Tuning a nanobody against the endoribonuclease YbeY

The target is the bacterial endoribonuclease YbeY: MEITIKNNQRLMRVNQRRVKQILKRSLQYLKDSGKLDSLFVAHYLLLEISVFFVNDRKMRELNLQYREKDKTTDVLSFPQIAFSNKRQASGIKVQSSKLKKRLSAFSLQAFDSRRMMLLGDIVINIPQAKRQAKEHGFTFYEEVAWLLIHGLLHLLGYDHEKNKYQAKKMREMEKQLLSCFKS

The starting nanobody, numbered sequentially along its chain, is: QVQLVESGGGSVQAGGSLRLSCAASGSTFIIINMGWYRQAPGKQRELVAAINIFGRADYADFVKGRFTISRDNAKNTVYLQMNSLKPEDTAVYYCKADDRESAGSPEIYPYWGQGTQVTVSS

The two are predicted to dock like this:
């Protein structure tokens, strides 16, 4: 499994090892509890996530470009894999049979070169995370943990904006994952 | 709406112990913080202890290791174990919970319990 971090902000230094640990522990919990889709379990060691640290201005630009909202936000997620229940919410769609074929072809070629299965991108507004941590009574890394968990669940096909049932499902999963990071 | 139900208050002699409990019920989202505040007659309400959803606790200085806060996230319940009680601990103890809809939501919804009396006799 590979987690790539790119920093495009200068407000503060962010410990990349801690960010990677949060995502790895979250995926491990989902796998061990039977909550991770069997496709991702089958290719678990080949999963890839990209994380981008940005500032308010860059986040506003991304939010306008991809969500048509001219305001900043705390986290955006860009799934690379479309699920049937996410076809209406995601901008990029890949049918499940095509995804399975791609992963099968990757397995056949794993001997010659490594091919990663990219789940997608998580973009975090670091200045906003710092402000929100104070409002929540969290440390900075507690706030970042929540934003990463939220972004990860979106990459895995959860969607809190679709309807009341999906929103409840995502909140229940967020709560379970947040509890894994007890200090 | 969220409702906080407190229990465990009462009277005890100095040096004694009490355990307070508070359960959040109703239509909760994610309760990010829970805690205990107290108010003695003629004084302002003051923080006793708070604990976040990650289990990190903060205590007022006057606690001095005598009280322990804990929470059960699955039950939305917070506990305060109060040991070595002093007459100065006599107050009404209030449970507080902060509820938040989701990451990205700006609103934090504070809720308060009705309060439970703690009386410590010399």
């Amino acid at each position: 499994m590979e987690i790539t971090i790119k920093n495009n902000q200068r407000l503060m230094r962010v410990n990349q090892r801690r960010v990677k640990q949060i995502l790895k522990r979250s995926l491990q919990y989902l796998k061990d509890s039977g909550k991770l889709d069997s496709l991702f379990v089958a290719h678990y060691l080949l999963l890839e996530i990209s994380v981008f640290f940005v500032n308010d201005r860059k986040m506003r630009e991304l939010n306008l470009q991809y969500r048509e909202k001219d305001k900043t936000t705390d986290v955006l997620s860009f799934p690379q894999i479309a699920f049937s229940n996410k076809r209406q919410a995601s901008g990029i769609k890949v049918q499940s049979s095509k995804l399975k074929k791609r992963l099968s072809a990757f397995s056949l070629q794993a001997f010659d070169s490594r091919r990663m299965m990219l789940l997608g991108d998580i973009v975090i507004n670091i200045p906003q995370a710092k402000r929100q941590a104070k409002e929540h009574g969290f440390t900075f890394y507690e706030e970042v943990a929540w934003l990463l968990i939220h972004g990860l669940l979106h990459l895995l096909g959860y969607d809190h904006e679709k309807n009341k049932y999906q929103a409840k499902k995502m909140r229940e999963m967020e709560k379970q994952l947040l509890s894994c990071f007890k200090s | 709406q969220v409702q906080l139900v407190e229990s465990g208050g009462g009277s005890v002699q100095a040096g004694g112990s009490l355990r307070l409990s508070c359960a959040a019920s109703g239509s909760t989202f994610i309760i990010i913080n829970m805690g205990w505040y107290r108010q003695a007659p003629g004084k302002q309400r003051e923080l006793v202890a708070a604990i976040n959803i990650f289990g990190r606790a903060d205590y007022a200085d006057f606690v001095k290791g005598r009280f322990t806060i804990s929470r059960d996230n699955a039950k939305n319940t917070v506990y305060l174990q109060m040991n070595s009680l002093k007459p100065e601990d006599t107050a009404v103890y209030y449970c507080k919970a902060d509820d938040r809809e989701s990451a990205g939501s700006p609103e934090i919804y504070p809720y308060w319990g009705q309060g439970t009396q703690v009386t410590v006799s010399s």

Nothing here is measured in a lab: every structure and every outcome is a computed prediction.

Is the R56M+R100W variant predicted to bind more tightly than the starting design? No, far less tightly. In the starting nanobody, R56 in CDR2 forms a salt bridge with the target's E142, while R100 in CDR3 forms one with E143 and packs against H136 and W146. The variant cannot be placed reliably on the target. Losing both positive charges beside these glutamates is a plausible cause, though neither mutation is tested alone.

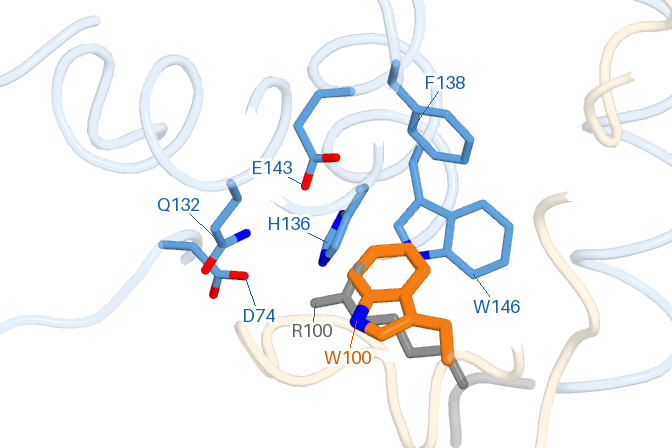
R100W is shown with the old side chain in gray, the new one in orange, and target residues including H136, E143 and W146 in blue. Here and below, any dashes link polar atoms that lie close in one sampled model; the text follows the consensus of the predictions, so the two can differ.

Before F29W+G104L goes on an order sheet, should we expect it to hurt binding? No, it is predicted to be essentially neutral, and the starting design stays. In CDR1, tryptophan rests against the target's R171 as phenylalanine does. In CDR3, L104 trades a backbone hydrogen bond to the target's D74 for packing against H150 and H160, so gains and losses may cancel.

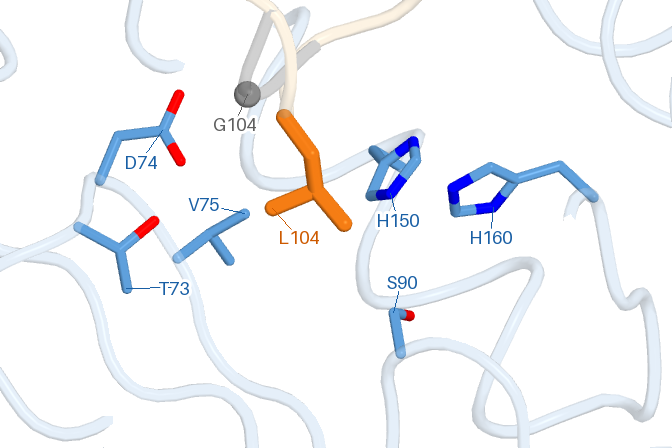
G104L is shown with the target's D74, H150 and H160.

True or false: D99E strengthens predicted binding. True, and the mutation is carried forward. Neither side chain at this CDR3 position makes steady contact with the target, but hydrogen bonds appear elsewhere, from the binder's T28, S102 and P106 to the target's R171, H150 and H136 respectively. The longer side chain may adjust the loop, though its own contacts cannot explain the gain.

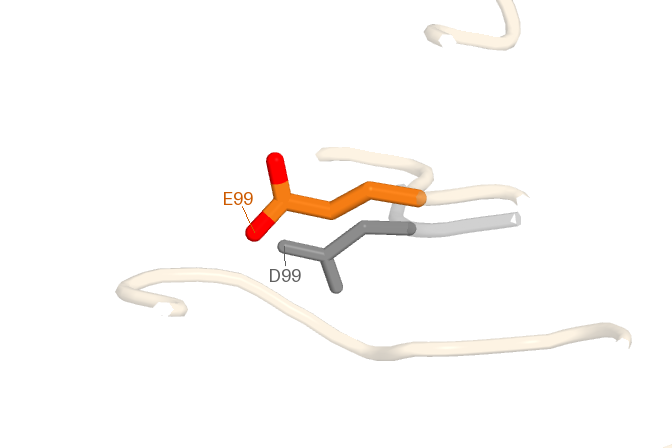
D99E is shown with no target residue close enough to draw.

Does the modelled I30P variant bind more tightly than the best design so far? No, far less tightly. I30 in CDR1 packs against the target's W146 and E174, whereas proline keeps only W146, and the binder's S102 loses its bond to H150. Proline's shorter reach and constrained backbone probably suit this spot poorly.

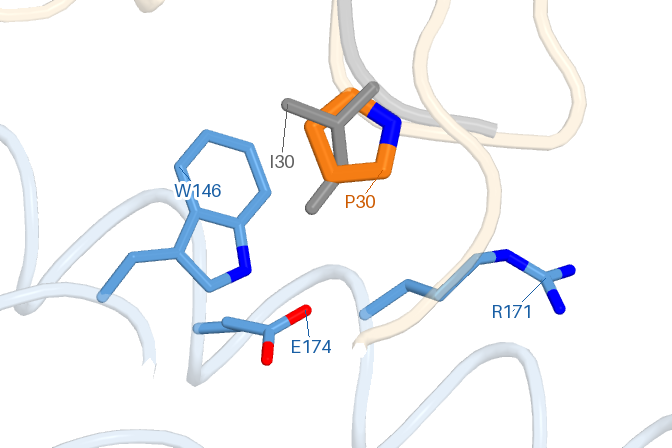
I30P is shown with the target's W146, R171 and E174.

Is F29G expected to hurt binding? No, the prediction hardly moves, and the mutation is not kept. Without the ring, the binder's position 29 only grazes the target's R171. Since both tryptophan and glycine are tolerated here, that packing seems to contribute little.

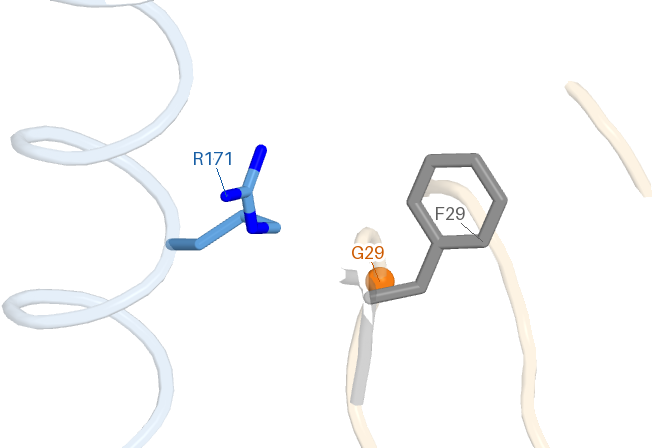
F29G is shown with the target's R171.

True or false: N52D improves predicted binding. False; it becomes much weaker. N52 in CDR2 packs against the target's F138 and hydrogen-bonds to E142. Aspartate has nearly the same shape, but lacks the amide hydrogen donor and puts a negative charge beside that glutamate. Repulsion may also explain why the binder's N33, I53 and F54 lose contacts with H136, L178 and F181 respectively.

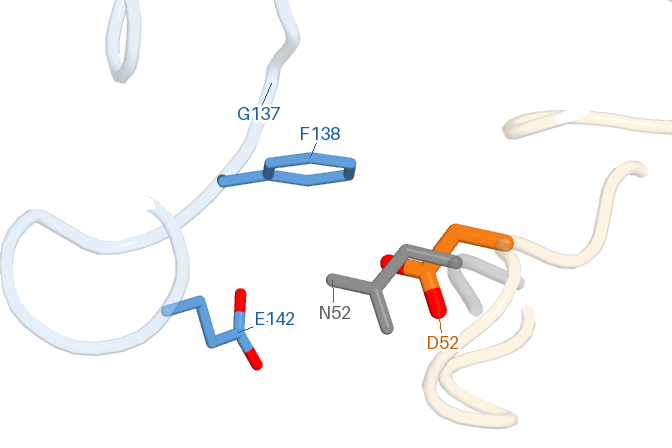
N52D is shown with the target's G137, F138 and E142.

Is the G55H variant predicted to bind more tightly than the best design so far? No, about as tightly, so glycine stays. G55 in CDR2 just brushes the target's S183, and histidine finds no lasting partner. The binder's R56 picks up packing against S183, with no evident benefit.

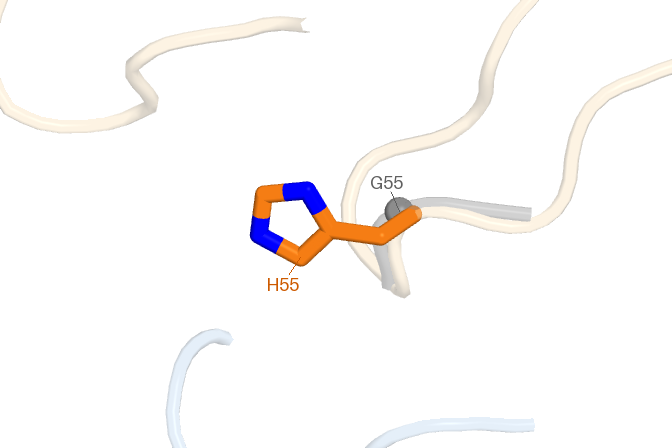
G55H is shown with no target residue close enough to draw.

Before ordering F54I, should we expect binding to suffer? Yes, the predicted loss is large. F54 in CDR2 lies against the target's F138, E142, L178 and F181, and forms a backbone hydrogen bond with S183. Isoleucine retains only E142 and L178. It is still hydrophobic, but apparently cannot span the patch as a flat ring does.

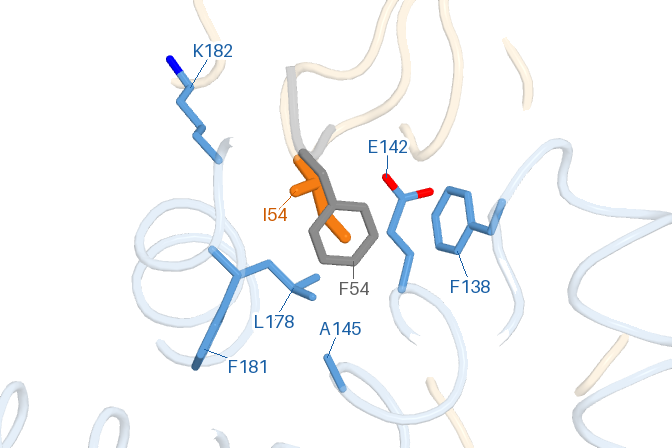
F54I is shown with the target's F138, E142, L178 and F181.

True or false: F54R strengthens binding in the prediction. False; binding gets far weaker. The binder's arginine packs against the target's E142 and F181 and hydrogen-bonds to the backbone of L178 and F181, but gives up packing on F138 and L178. New polar bonds seem a poor substitute for an aromatic ring among these largely hydrophobic neighbors.

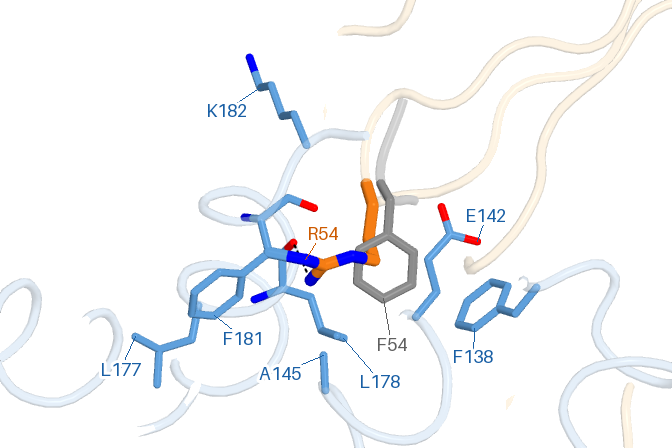
F54R is shown with the target's F138, E142, L178 and F181.

Does the modelled G55R+S105N variant bind more tightly than the best design so far? Yes, and both mutations join D99E. The binder's R55 reaches the backbone of the target's S179 with a hydrogen bond, although F54 loses its backbone bond to S183. Position 105 in CDR3 has no steady contact before or after. Arginine's reach is an appealing explanation, but the credit belongs to the pair.

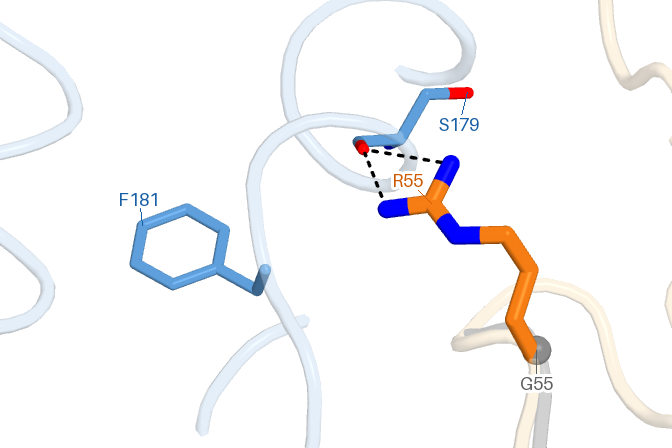
G55R is shown with the target's S179 and F181.

Would T28L+F54L be expected to hurt binding? Yes, predicted binding suffers greatly. In CDR1, position 28 loses its backbone hydrogen bond to the target's R171. The binder's L54 keeps F138, E142 and L178 but exchanges F181 for K182, and its neighbor N52 lets go of E142. The result fits a need for phenylalanine at 54, though T28L may contribute.

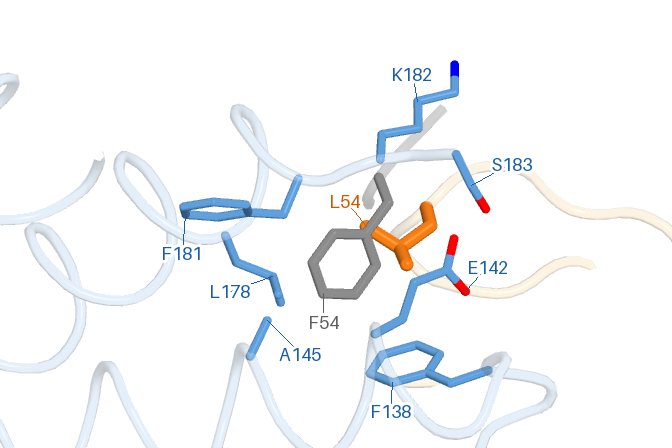
F54L is shown with the target's F138, E142, L178, F181 and K182.

True or false: I32M+N52D strengthens predicted binding. False; it is far weaker, with no dependable binding arrangement. Before the change, I32 in CDR1 nestles against the target's H136, F138 and W146, and the binder's N52 bonds to E142. N52D is already very damaging alone, so this trial says little about methionine at 32.

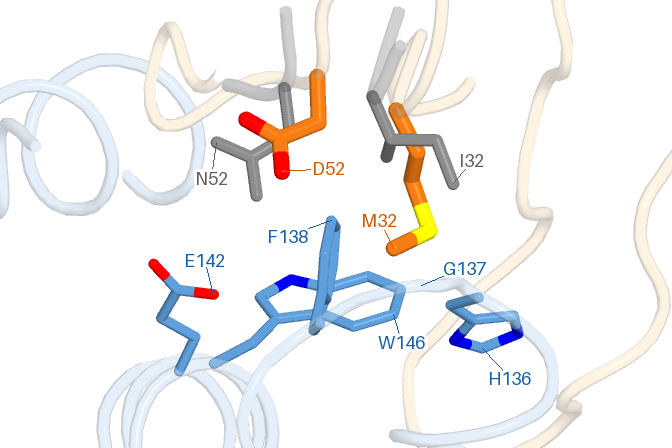
I32M+N52D is shown with the target's H136, F138, E142 and W146.

Is the I53V+A103F variant predicted to bind more tightly than the best design so far? No, less tightly. V53 in CDR2 keeps the target's L178 and adds F138, while F103 in CDR3 extends from H150 to D74, W146 and L147. However, the binder's R100 loses a salt bridge with D74, and P106 its bond to H136. The bulky ring may displace the loop, but the two mutations cannot be separated.

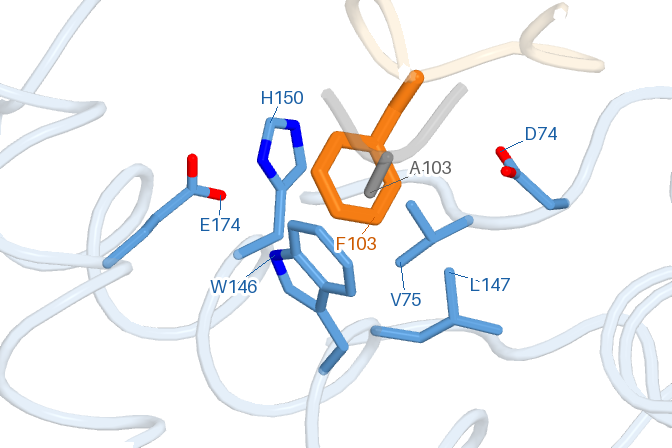
A103F is shown with the target's D74, W146, L147 and H150.

Before N52Y is ordered, should we expect it to hurt binding? Yes, the prediction drops sharply. The binder's tyrosine packs against the target's G137 and F138 but makes no hydrogen bond to E142, and the binder's N33 again loses its bond to the H136 backbone. Together with N52D, this suggests that the position needs a compact, neutral hydrogen-bond donor.

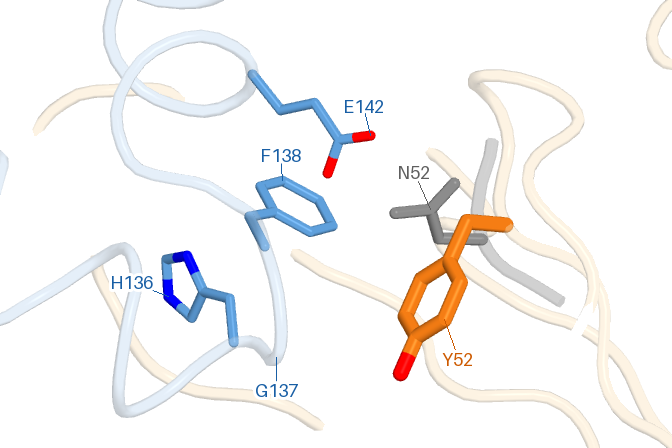
N52Y is shown with the target's G137, F138 and E142.

True or false: T28V+S102D improves predicted binding. True, and both mutations are kept. The binder's V28 preserves the backbone bond to the target's R171, which needs no side-chain hydroxyl. D102 in CDR3 trades a hydrogen bond to H150 for packing against H160 and a salt bridge with R171, while the binder's N105 gains bonds to T72 and D74. The new charge pair may outweigh repulsion from the target's nearby E174, though neither mutation is tried alone.

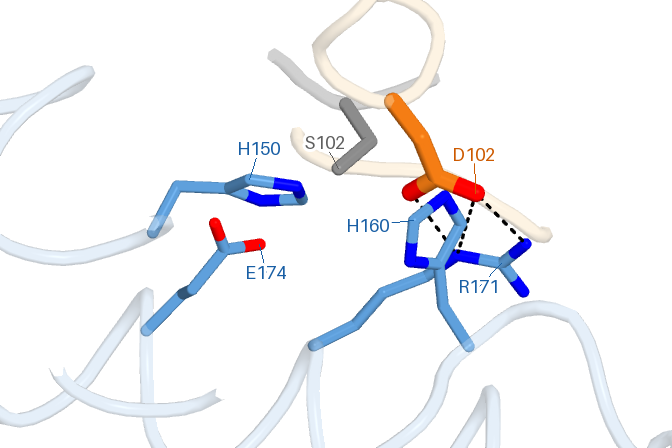
S102D is shown with the target's H150, H160, R171 and E174.

Does the modelled F29D+R100K variant bind more tightly than the best design so far? No, far less tightly. The binder's D29 forms a salt bridge with the target's R171, but D102 and V28 lose their bonds to that arginine. K100 keeps the target's H136 and W146, yet misses the salt bridge with E143. Competition for R171, lysine's shorter reach, or both could be responsible.

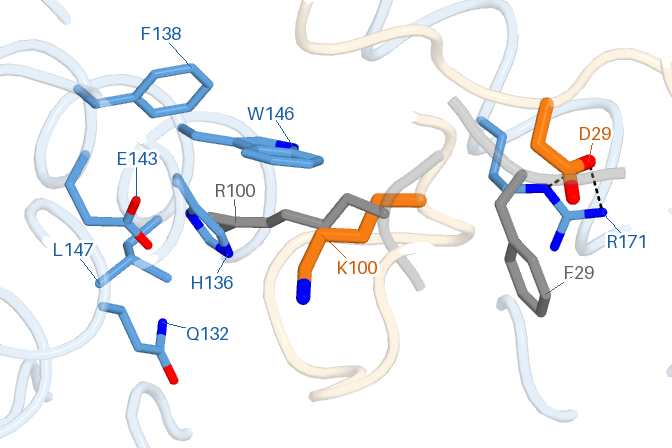
F29D+R100K is shown with target residues including H136, E143, W146 and R171.

Is I53F expected to hurt binding? Yes, predicted binding weakens greatly. The binder's I53 packs against the target's L178, and phenylalanine spreads onto K175 and S179 as well. Meanwhile, the binder's R55 and framework residue N73 both lose hydrogen bonds to S179. The larger ring probably crowds this helix, costing more than its added packing returns.

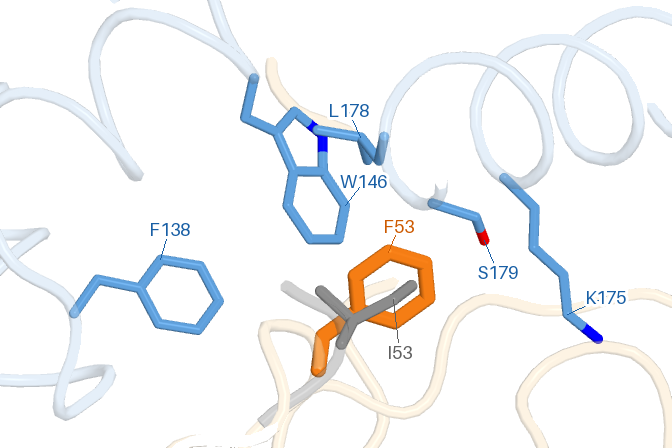
I53F is shown with the target's K175, L178 and S179.

The best design overall carries T28V+G55R+D99E+S102D+S105N and is predicted to bind far better than the start, with a confidently modelled interface: QVQLVESGGGSVQAGGSLRLSCAASGSVFIIINMGWYRQAPGKQRELVAAINIFRRADYADFVKGRFTISRDNAKNTVYLQMNSLKPEDTAVYYCKADEREDAGNPEIYPYWGQGTQVTVSS

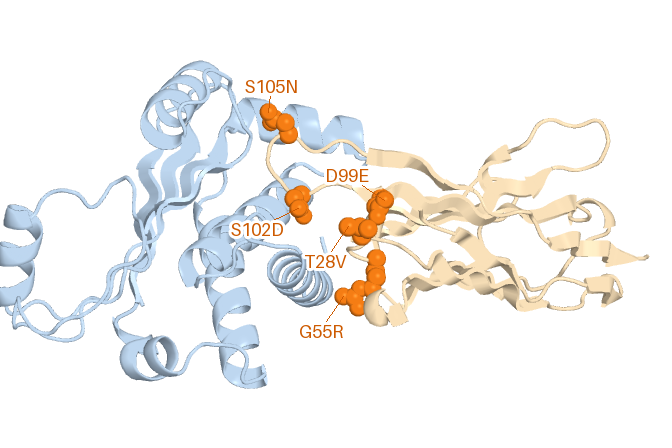
The whole final complex is shown with the target in pale blue, the binder in pale orange, and side chains that differ from the start as orange spheres.

The predictions favor a binder anchored through CDR2, with phenylalanine at 54 against the target's F138, L178 and F181, asparagine at 52 bonding to E142, and isoleucine at 53 against L178. Isoleucine at 30 suits the target's W146. Arginines at 56 and 100 complement the target's E142 and E143, although they are only changed alongside other mutations. Glutamate at 99 helps without steady contact, and the favored pairs supply arginine at 55 for the S179 backbone and aspartate at 102 for R171. The binder's position 29 tolerates very different sizes.

The predictions disfavor a negative charge or a large ring at the binder's position 52, aliphatic or charged replacements at 54, extra bulk at 53 and proline at 30. Above all, they favor preserving this network, since added contacts often come at the expense of a neighbor's.